The target is an HTH cro/C1-type domain-containing protein from Eubacteriales, and the sequence used here may be one domain of it. Domains of this family typically bind DNA. The binder is a minibinder of 71 residues, built as two helices joined by a short loop.

Target sequence: MERFGVKLRQLREDKGLTQQEFASLLDMNRATISHYESNLSYPCADVLVKMANFFHVSVDQLLGRSGISVDVFDGLTEEQIQSVQEIMRQYRDMNHRLSQYEHSHCES

Starting binder sequence: DKKEIIEELKEMLIEAQRLFSRAMKHFGKLLKKESDPRVKKAIYELMKIVERIHENFVRRVKKLIEELESQ

Computed backbone of the complex, before any changes:
């Protein structure tokens, strides 16, 4: 999560683009890009794919996985995995509720 | 109205803190039972991920409350 904002900024700067120029190319506003790079919000899957395609990288590379899928569940039992996924689902539900009060352009 | 929205956002902060506390307690139980260093490392990485998700959520809620209170 923390690595996404850093990775996005690196990819943008490697292309020589300002936040404004990058936002315009993706039909987004600059503030939204600034929030992504500062980890103040996270793009939905549709936007992640759009960004990955733009940079010619995989979504895993964009998320800071460096092209190798590091399975953070590796070595956990199915019961342990399910318990962690339930925690993440509850955060996902809360993020969805919060986004209804934020004027978000992303519809996940 | 704005006051109701702020109240709901404050309730979300309480709910998030309860979830975080339960999550860390759950991860602590997993760590206590686990002896394989590779699995322990994976659990620590998952704890870091959940902590970052939680911090980001709290930051977003507090920012929105500040914005609404300044209107």
């Amino acid at each position: 999560m923390e690595r996404f904002g850093v990775k996005l900024r690196q990819l943008r700067e490697d292309k020589g683009l300002t936040q404004q120029e990058f936002a315009s190319l993706l039909d987004m506003n600059r503030a939204t890009i600034s929030h992504y790079e500062s980890n103040l919000s996270y793009p939905c899957a549709d936007v992640l794919v759009k960004m990955a395609n733009f940079f010619h990288v995989s979504v895993d590379q964009l998320l800071g996985r460096s092209g190798i899928s590091v399975d953070v569940f590796d070595g956990l039992t199915e019961e342990q995995i399910q318990s962690v996924q339930e925690i993440m689902r509850q955060y996902r539900d809360m993020n969805h509720r919060l986004s209804q009060y934020e004027h978000s352009h992303c519809e996940s | 109205d704005k006051k109701e929205i702020i109240e709901e956002l404050k309730e979300m902060l309480i709910e998030a803190q309860r979830l975080f506390s339960r999550a860390m307690k759950h991860f602590g139980k997993l760590l206590k039972k686990e002896s394989d260093p590779r699995v322990k490392k994976a659990i620590y990485e998952l704890m870091k991920i959940v902590e970052r998700i939680h911090e980001n959520f709290v930051r977003r809620v507090k920012k929105l409350i500040e914005e609404l209170e300044s209107q």

The starting design lies against the helical C-terminal part of the target, between D71 and H105. Its first helix runs a line of mostly hydrophobic side chains along this surface: I5, L9 and M12 reach the target's Y101, A16 meets M94, L19 meets Q90 and Y91, A23 meets I87, F27 meets V84, and L30 meets Q80. The second helix adds V39 against the target's G75, L46 against V72, F73 and V84, V50 and I53 against Y91, F57 against M94, N95 and L98, and L64 against Y101. Polar contacts sit around this greasy core. The binder's E15 forms a salt bridge with the target's R97, R60 forms another with E102, and R22, H26 and H54 hydrogen-bond to Q90, S83 and Y91. The structures and the binding outcomes described here all come from computational models, not measurements, so experiments could disagree with them.

The first round combines R22L on helix 1 with I53F on helix 2. In the starting design R22 hydrogen-bonds to the target's Q90, and I53 packs against Y91. So, the R22L, I53F variant versus the best design so far: the variant is predicted to bind more weakly. L22 finds no steady partner on the target, F53 turns to A45, and the modelled pose shifts, costing L46 its contact with F73 and V50 its contact with I87. Leucine cannot replace arginine's hydrogen bond, which may contribute, but the two edits are not separated. The starting design stays the best.

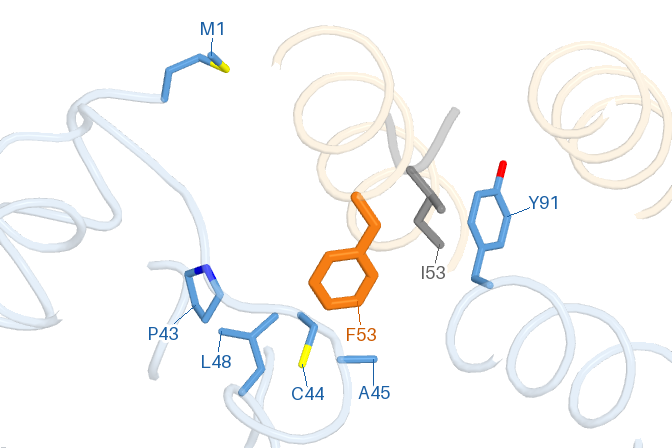
I53F, with the old side chain in gray, the new one in orange and target residues, including A45 and Y91, in blue. Each close-up shows one of several predicted models, with close polar atoms joined by dashes; the text goes by what most predictions agree on, which may be fewer bonds.

The next round makes E34I in the loop and R60I on helix 2. E34 only grazes the target's Q80, whereas R60 hydrogen-bonds to N95, packs on L98 and pairs with the acidic E102. Regarding the target, the E34I, R60I variant is predicted to be a worse binder than the best design so far, which is kept. I34 gains a contact with L76, and I60 rests on L40 and L98. An uncharged isoleucine cannot keep the salt bridge with E102, a plausible part of the loss, though the edits came as a pair.

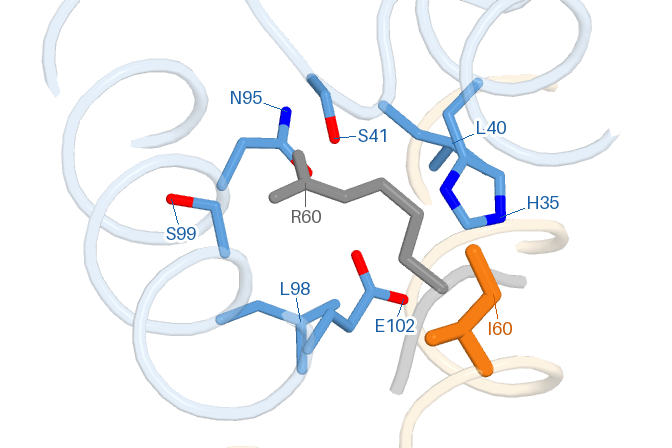
R60I, shown with target residues L40, N95, L98 and E102.

V61T changes a helix 2 residue that packs on the target's L98. The V61T edit spares predicted affinity for the target: the variant comes out about level, and the best design so far is unchanged. T61 makes only slight contact with L98, and M12 loses Y101. Threonine is close to valine in size, which may be why the more polar side chain is tolerated.

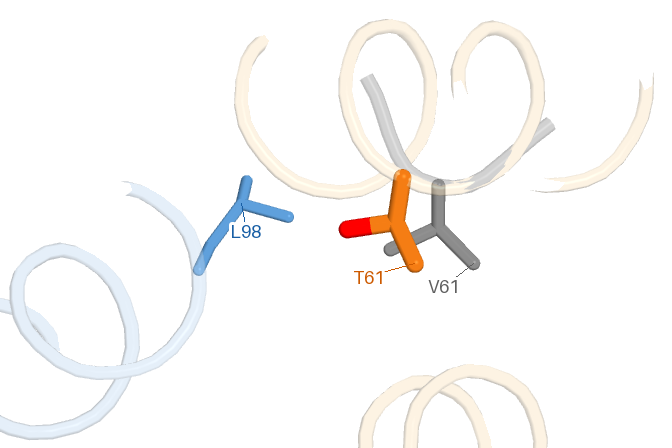
V61T, shown with target residue L98.

The following round pairs E34T in the loop with K63N on helix 2. E34 grazes the target's Q80, and K63 has no steady contact with the target. So, the E34T, K63N variant versus the best design so far: they are predicted to bind about the same, and the earlier design is retained. Neither new side chain settles on the target, so there is probably little at either position for these edits to gain or lose.

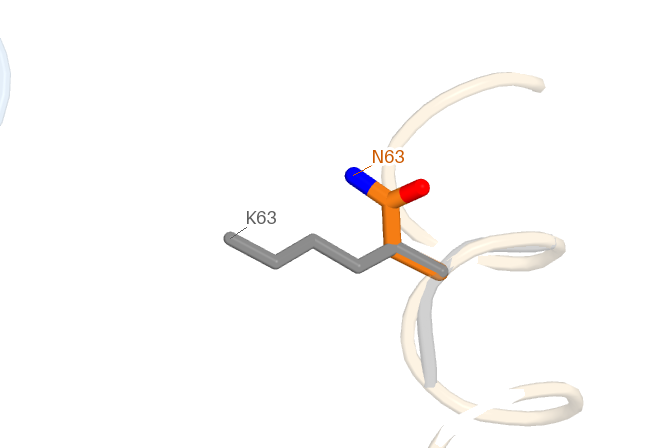
K63N, where no target residue lies close enough to be drawn.

H54W acts at the middle of helix 2, where H54 both hydrogen-bonds to and packs on the target's Y91. Regarding the target, the H54W variant is predicted to be a far worse binder than the best design so far, which stays in place. The model gives no reliable placement for W54, so its contacts cannot be read. Tryptophan is much larger than histidine, and crowding is one possible reason.

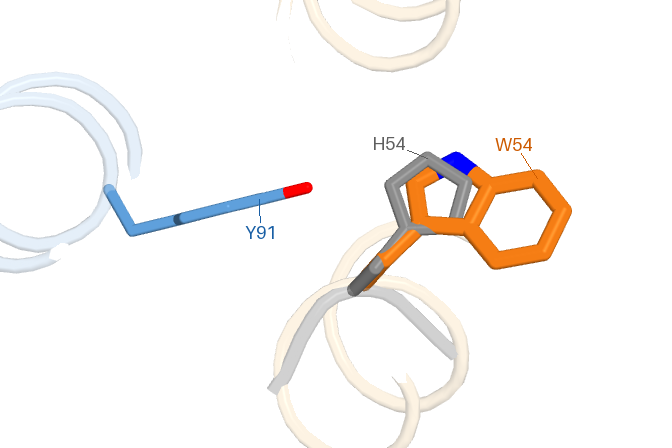
H54W, shown with target residue Y91.

Another round joins H26N on helix 1 to H54F on helix 2. H26 hydrogen-bonds to and packs on the target's S83, while H54 does the same with Y91. The H26N, H54F pair compromises predicted affinity for the target, and the best design so far carries on. Again the modelled pose is too uncertain to interpret. Phenylalanine keeps an aromatic ring but cannot hydrogen-bond through its side chain, which may matter at position 54, yet the pair leaves the blame unassigned.

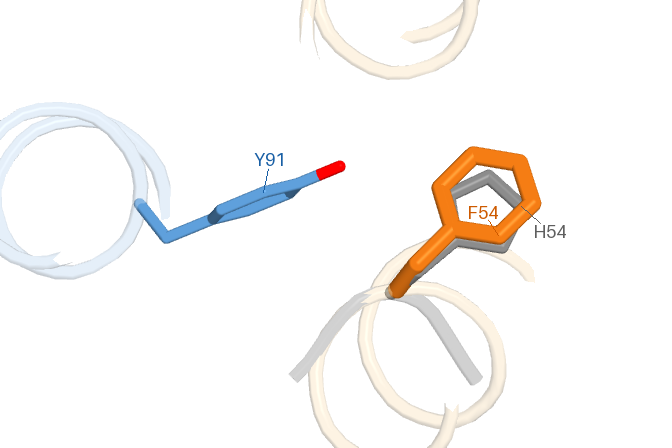
H54F, shown with target residue Y91.

Next come H26M on helix 1 and V50W on helix 2. H26 still holds the target's S83, and V50 packs between I87 and Y91. So, the H26M, V50W variant versus the best design so far: the variant is predicted to bind far more weakly, and it is set aside. Without a trustworthy pose there are no new contacts to compare. The jump in size from valine to tryptophan could be hard to fit, but this round alone cannot say which edit does the harm.

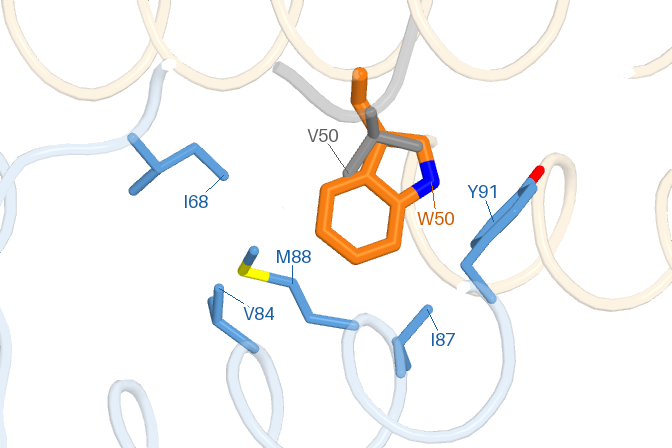
V50W, shown with target residues V84, I87, M88 and Y91.

A42N is a single edit near the start of helix 2, where A42 lightly touches the target's V72, D74 and L76. Regarding the target, the A42N variant is predicted to be a better binder than the best design so far, and it takes that place. The side chain of N42 hydrogen-bonds to the backbone of D71 and D74 and packs on V72. Alanine's side chain cannot form such bonds, so the added polar contacts are the likely source of the gain.

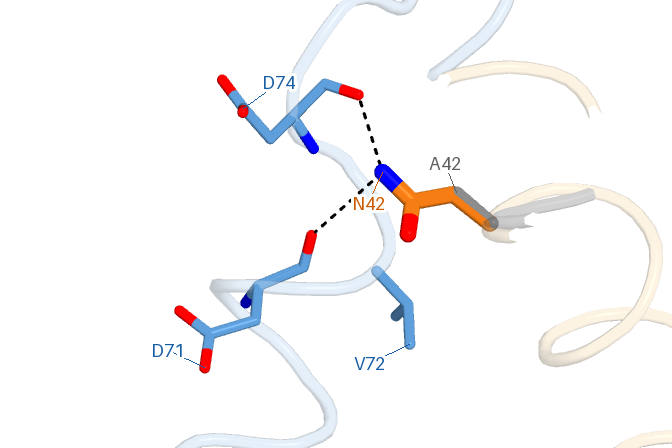
A42N, shown with target residues D71, V72 and D74.

With N42 in place, three edits arrive together: K2N and H26M on helix 1, and L64F on helix 2. K2 has no steady contact, H26 hydrogen-bonds to and packs on the target's S83, and L64 packs on Y101. The K2N, H26M, L64F set boosts predicted affinity for the target, and all three are carried forward. N2 just reaches H105, M26 packs on S83 and I87, and F64 covers Y101, E102 and H105, while L68 also gains H105. The larger, aromatic F64 and the hydrophobic M26 probably bury more surface, though their shares are unknown.

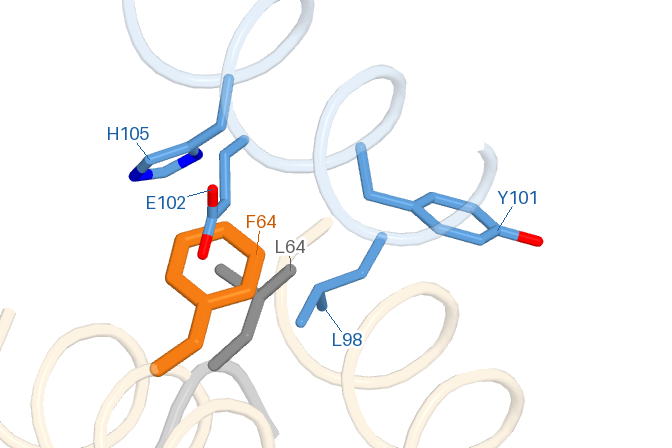
L64F, shown with target residues L98, Y101, E102 and H105.

E8D shortens an acidic side chain on helix 1 that packs on the target's Y101. So, the E8D variant versus the best design so far: they are predicted to bind about the same, and the current design is kept. D8 still packs on Y101 and adds a hydrogen bond to it, with I49 newly touching I68. The extra contacts bring no clear predicted benefit, and the model does not show why.

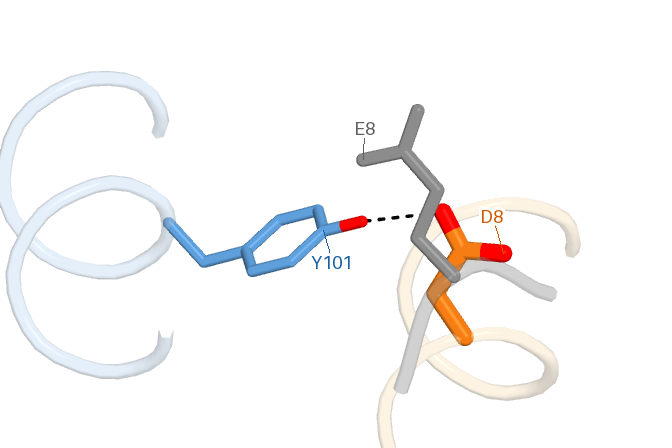
E8D, shown with target residue Y101.

E15D makes the same kind of change at the helix 1 position whose glutamate forms a salt bridge with the target's R97. Regarding the target, the E15D variant is predicted to be about as good a binder as the best design so far, which does not change. D15 loses the salt bridge and only brushes M94, and M12 lets go of Y101. The shorter side chain may fall short of R97, but that bridge appears to contribute little here.

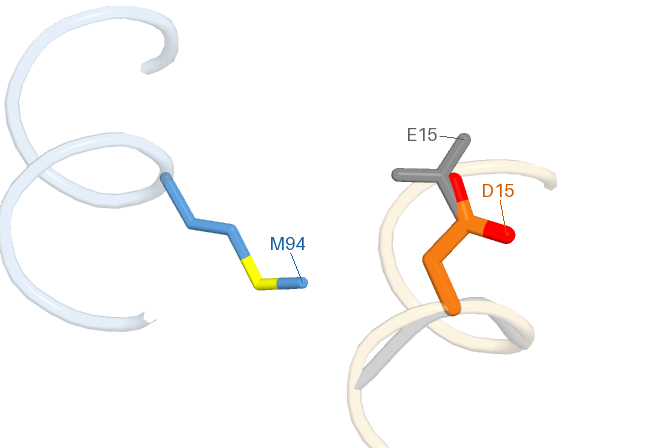
E15D, shown with target residue M94.

Three edits follow: E8L and L30P on helix 1, and Q71R at the C-terminal end. E8 packs on the target's Y101, L30 packs on Q80, and Q71 hydrogen-bonds to H105. The E8L, L30P, Q71R set compromises predicted affinity for the target, and none of it is kept. L8 still packs on Y101, P30 has only a faint contact with Q80, and R71 finds no steady partner. Weakened contacts at positions 30 and 71 may explain the drop, but the edits cannot be told apart.

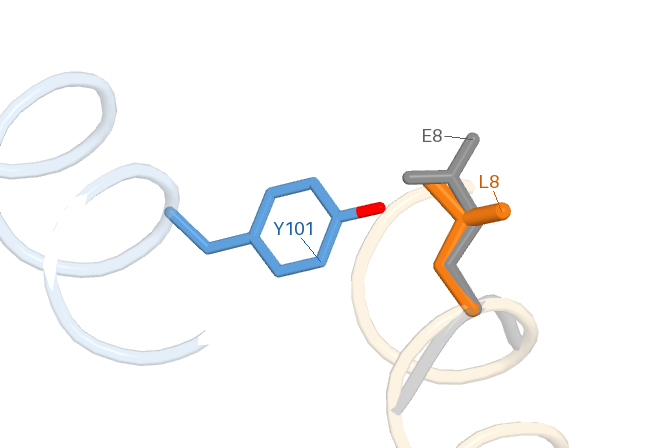
E8L, shown with target residue Y101.

Another triple combines A16T on helix 1 with R60Y and F64V on helix 2. A16 packs on the target's M94, R60 bonds to N95, S99 and E102 and packs on L98, and F64 covers Y101, E102 and H105. So, the A16T, R60Y, F64V variant versus the best design so far: the variant is predicted to bind far more weakly, and the previous design stands. T16 keeps M94, and Y60 packs on L98, E102 and H105 with a hydrogen bond to E102, but V64 reaches nothing steadily. Losing the arginine's charge and the phenylalanine's bulk together is a likely cause, even though L9 and L19 gain contacts.

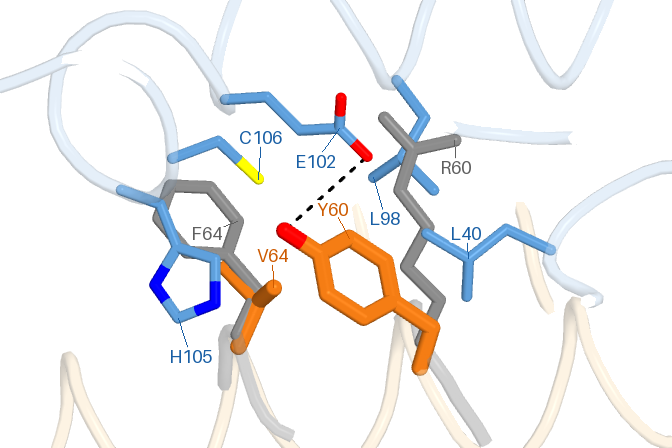
R60Y and F64V, shown with target residues L98, E102 and H105.

The next set is E8D on helix 1, V39T near the start of helix 2 and Q71Y at the C-terminal end. E8 packs on the target's Y101, V39 on G75, and Q71 hydrogen-bonds to H105. Regarding the target, the E8D, V39T, Q71Y variant is predicted to be about as good a binder as the best design so far, which remains the reference. D8 again bonds to and packs on Y101, T39 still packs on G75, and Y71 packs on H105. Each position keeps its partner, which fits the level result.

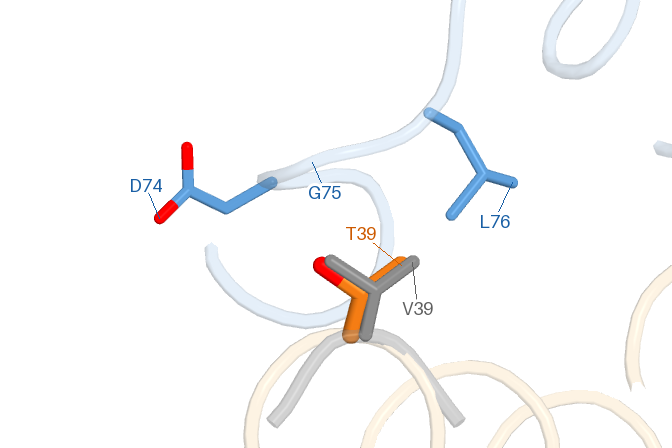
V39T, shown with target residues D74, G75 and L76.

E15Q returns to the salt bridge with the target's R97, this time removing the charge while keeping the length. The E15Q edit spares predicted affinity for the target, with no clear difference, and the best design so far stays. Q15 replaces the salt bridge with a hydrogen bond to R97, a polar contact that may be enough at this position.

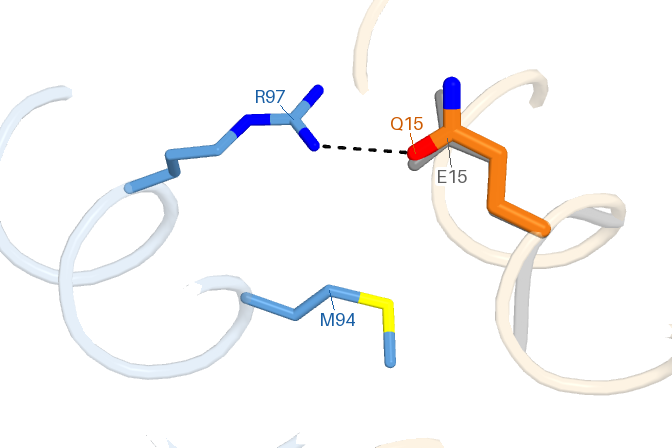
E15Q, shown with target residues M94 and R97.

E8P and L30F then change both ends of helix 1. E8 packs on the target's Y101, and L30 packs on Q80. So, the E8P, L30F variant versus the best design so far: the variant is predicted to bind tighter, and both edits are carried forward. P8 and F30 keep the same partners as the residues they replace, and L9 gains Y101. F30 offers a larger hydrophobic surface, which may help, but neither edit is isolated.

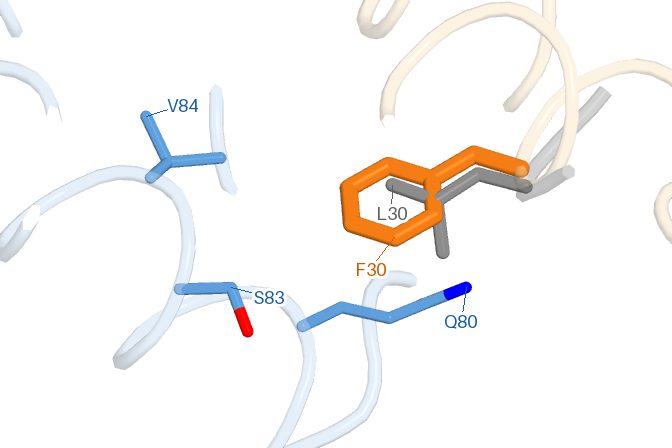
L30F, shown with target residues Q80, S83 and V84.

From this design, F30W on helix 1 is joined by H54N and F57L on helix 2. F30 packs on the target's Q80, H54 bonds to and packs on Y91, and F57 packs on M94, N95 and L98. Regarding the target, the F30W, H54N, F57L variant is predicted to be about as good a binder as the best design so far, which is retained. W30 spreads over Q80, S83 and V84, N54 keeps both contacts with Y91, and L57 trades L98 for Y91. Elsewhere E15 comes near the like-charged D93, and M12 and M26 each lose a contact, so gains and losses may cancel.

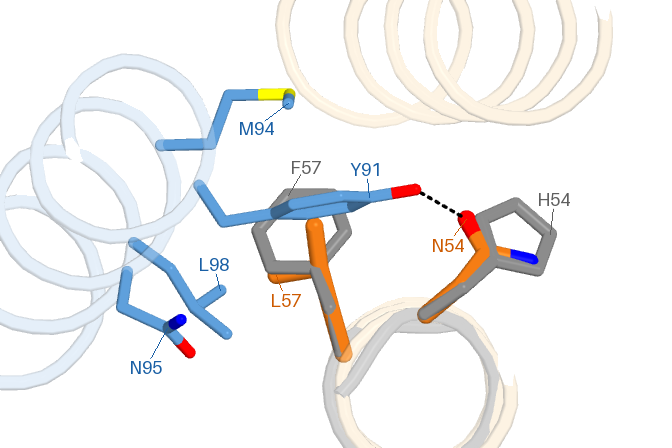
F57L and H54N, shown with target residues Y91, M94, N95 and L98.

L46F enlarges a helix 2 side chain that packs on the target's V72, F73 and V84. The L46F edit compromises predicted affinity for the target, and L46 is kept. F46 touches the same three residues, and I53 even gains M88, so the contacts do not explain the loss. The bulkier ring may simply fit less well.

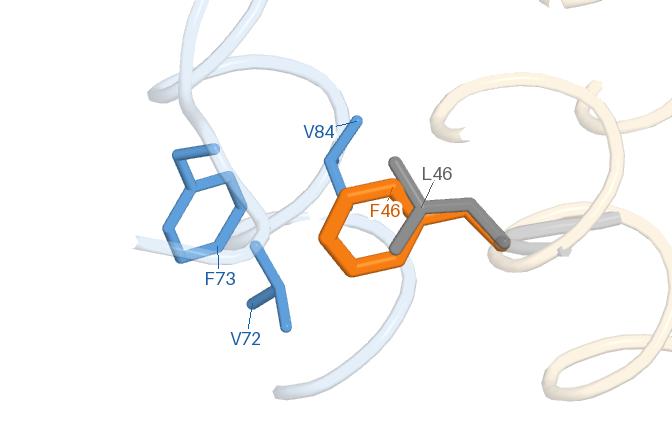
L46F, shown with target residues V72, F73 and V84.

The best design overall is therefore the one carrying K2N, E8P, H26M, L30F, A42N and L64F, and it is predicted to bind far better than the starting design.

Final binder sequence: DNKEIIEPLKEMLIEAQRLFSRAMKMFGKFLKKESDPRVKKNIYELMKIVERIHENFVRRVKKFIEELESQ

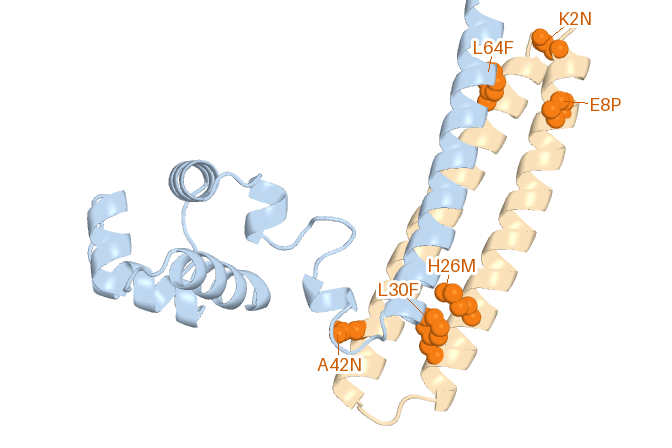
The whole final complex, with the target in pale blue, the binder in pale orange and the side chains that differ from the start as orange spheres.

Taken together, the predictions favor a binder that lays two mostly hydrophobic helix faces along the target's C-terminal helices and places a few polar groups at their edges. The clearest single lesson is at position 42, where asparagine's side chain bonds to the backbone of the target's D71 and D74. Position 46 favors leucine over phenylalanine against V72, F73 and V84. Position 54, facing Y91, does poorly with tryptophan; histidine serves well, and asparagine is tolerated in company with other edits.

Other preferences are less certain because edits came together. Phenylalanine at 64, over Y101, E102 and H105, belongs to a favored set, and valine there to a strongly disfavored one. Arginine at 60 looks worth keeping for N95 and E102, since both sets that replace it fare worse. Methionine at 26 and a large hydrophobic residue at 30 also appear in favored designs, while R22, V50 and I53 are best left alone until tested singly. Positions 15 and 61 are forgiving: aspartate or glutamine at 15, and threonine at 61, change little. What the predictions advise against is a bulky aromatic forced in beside Y91, or the loss of polar partners near Q90, N95 and E102 without a replacement.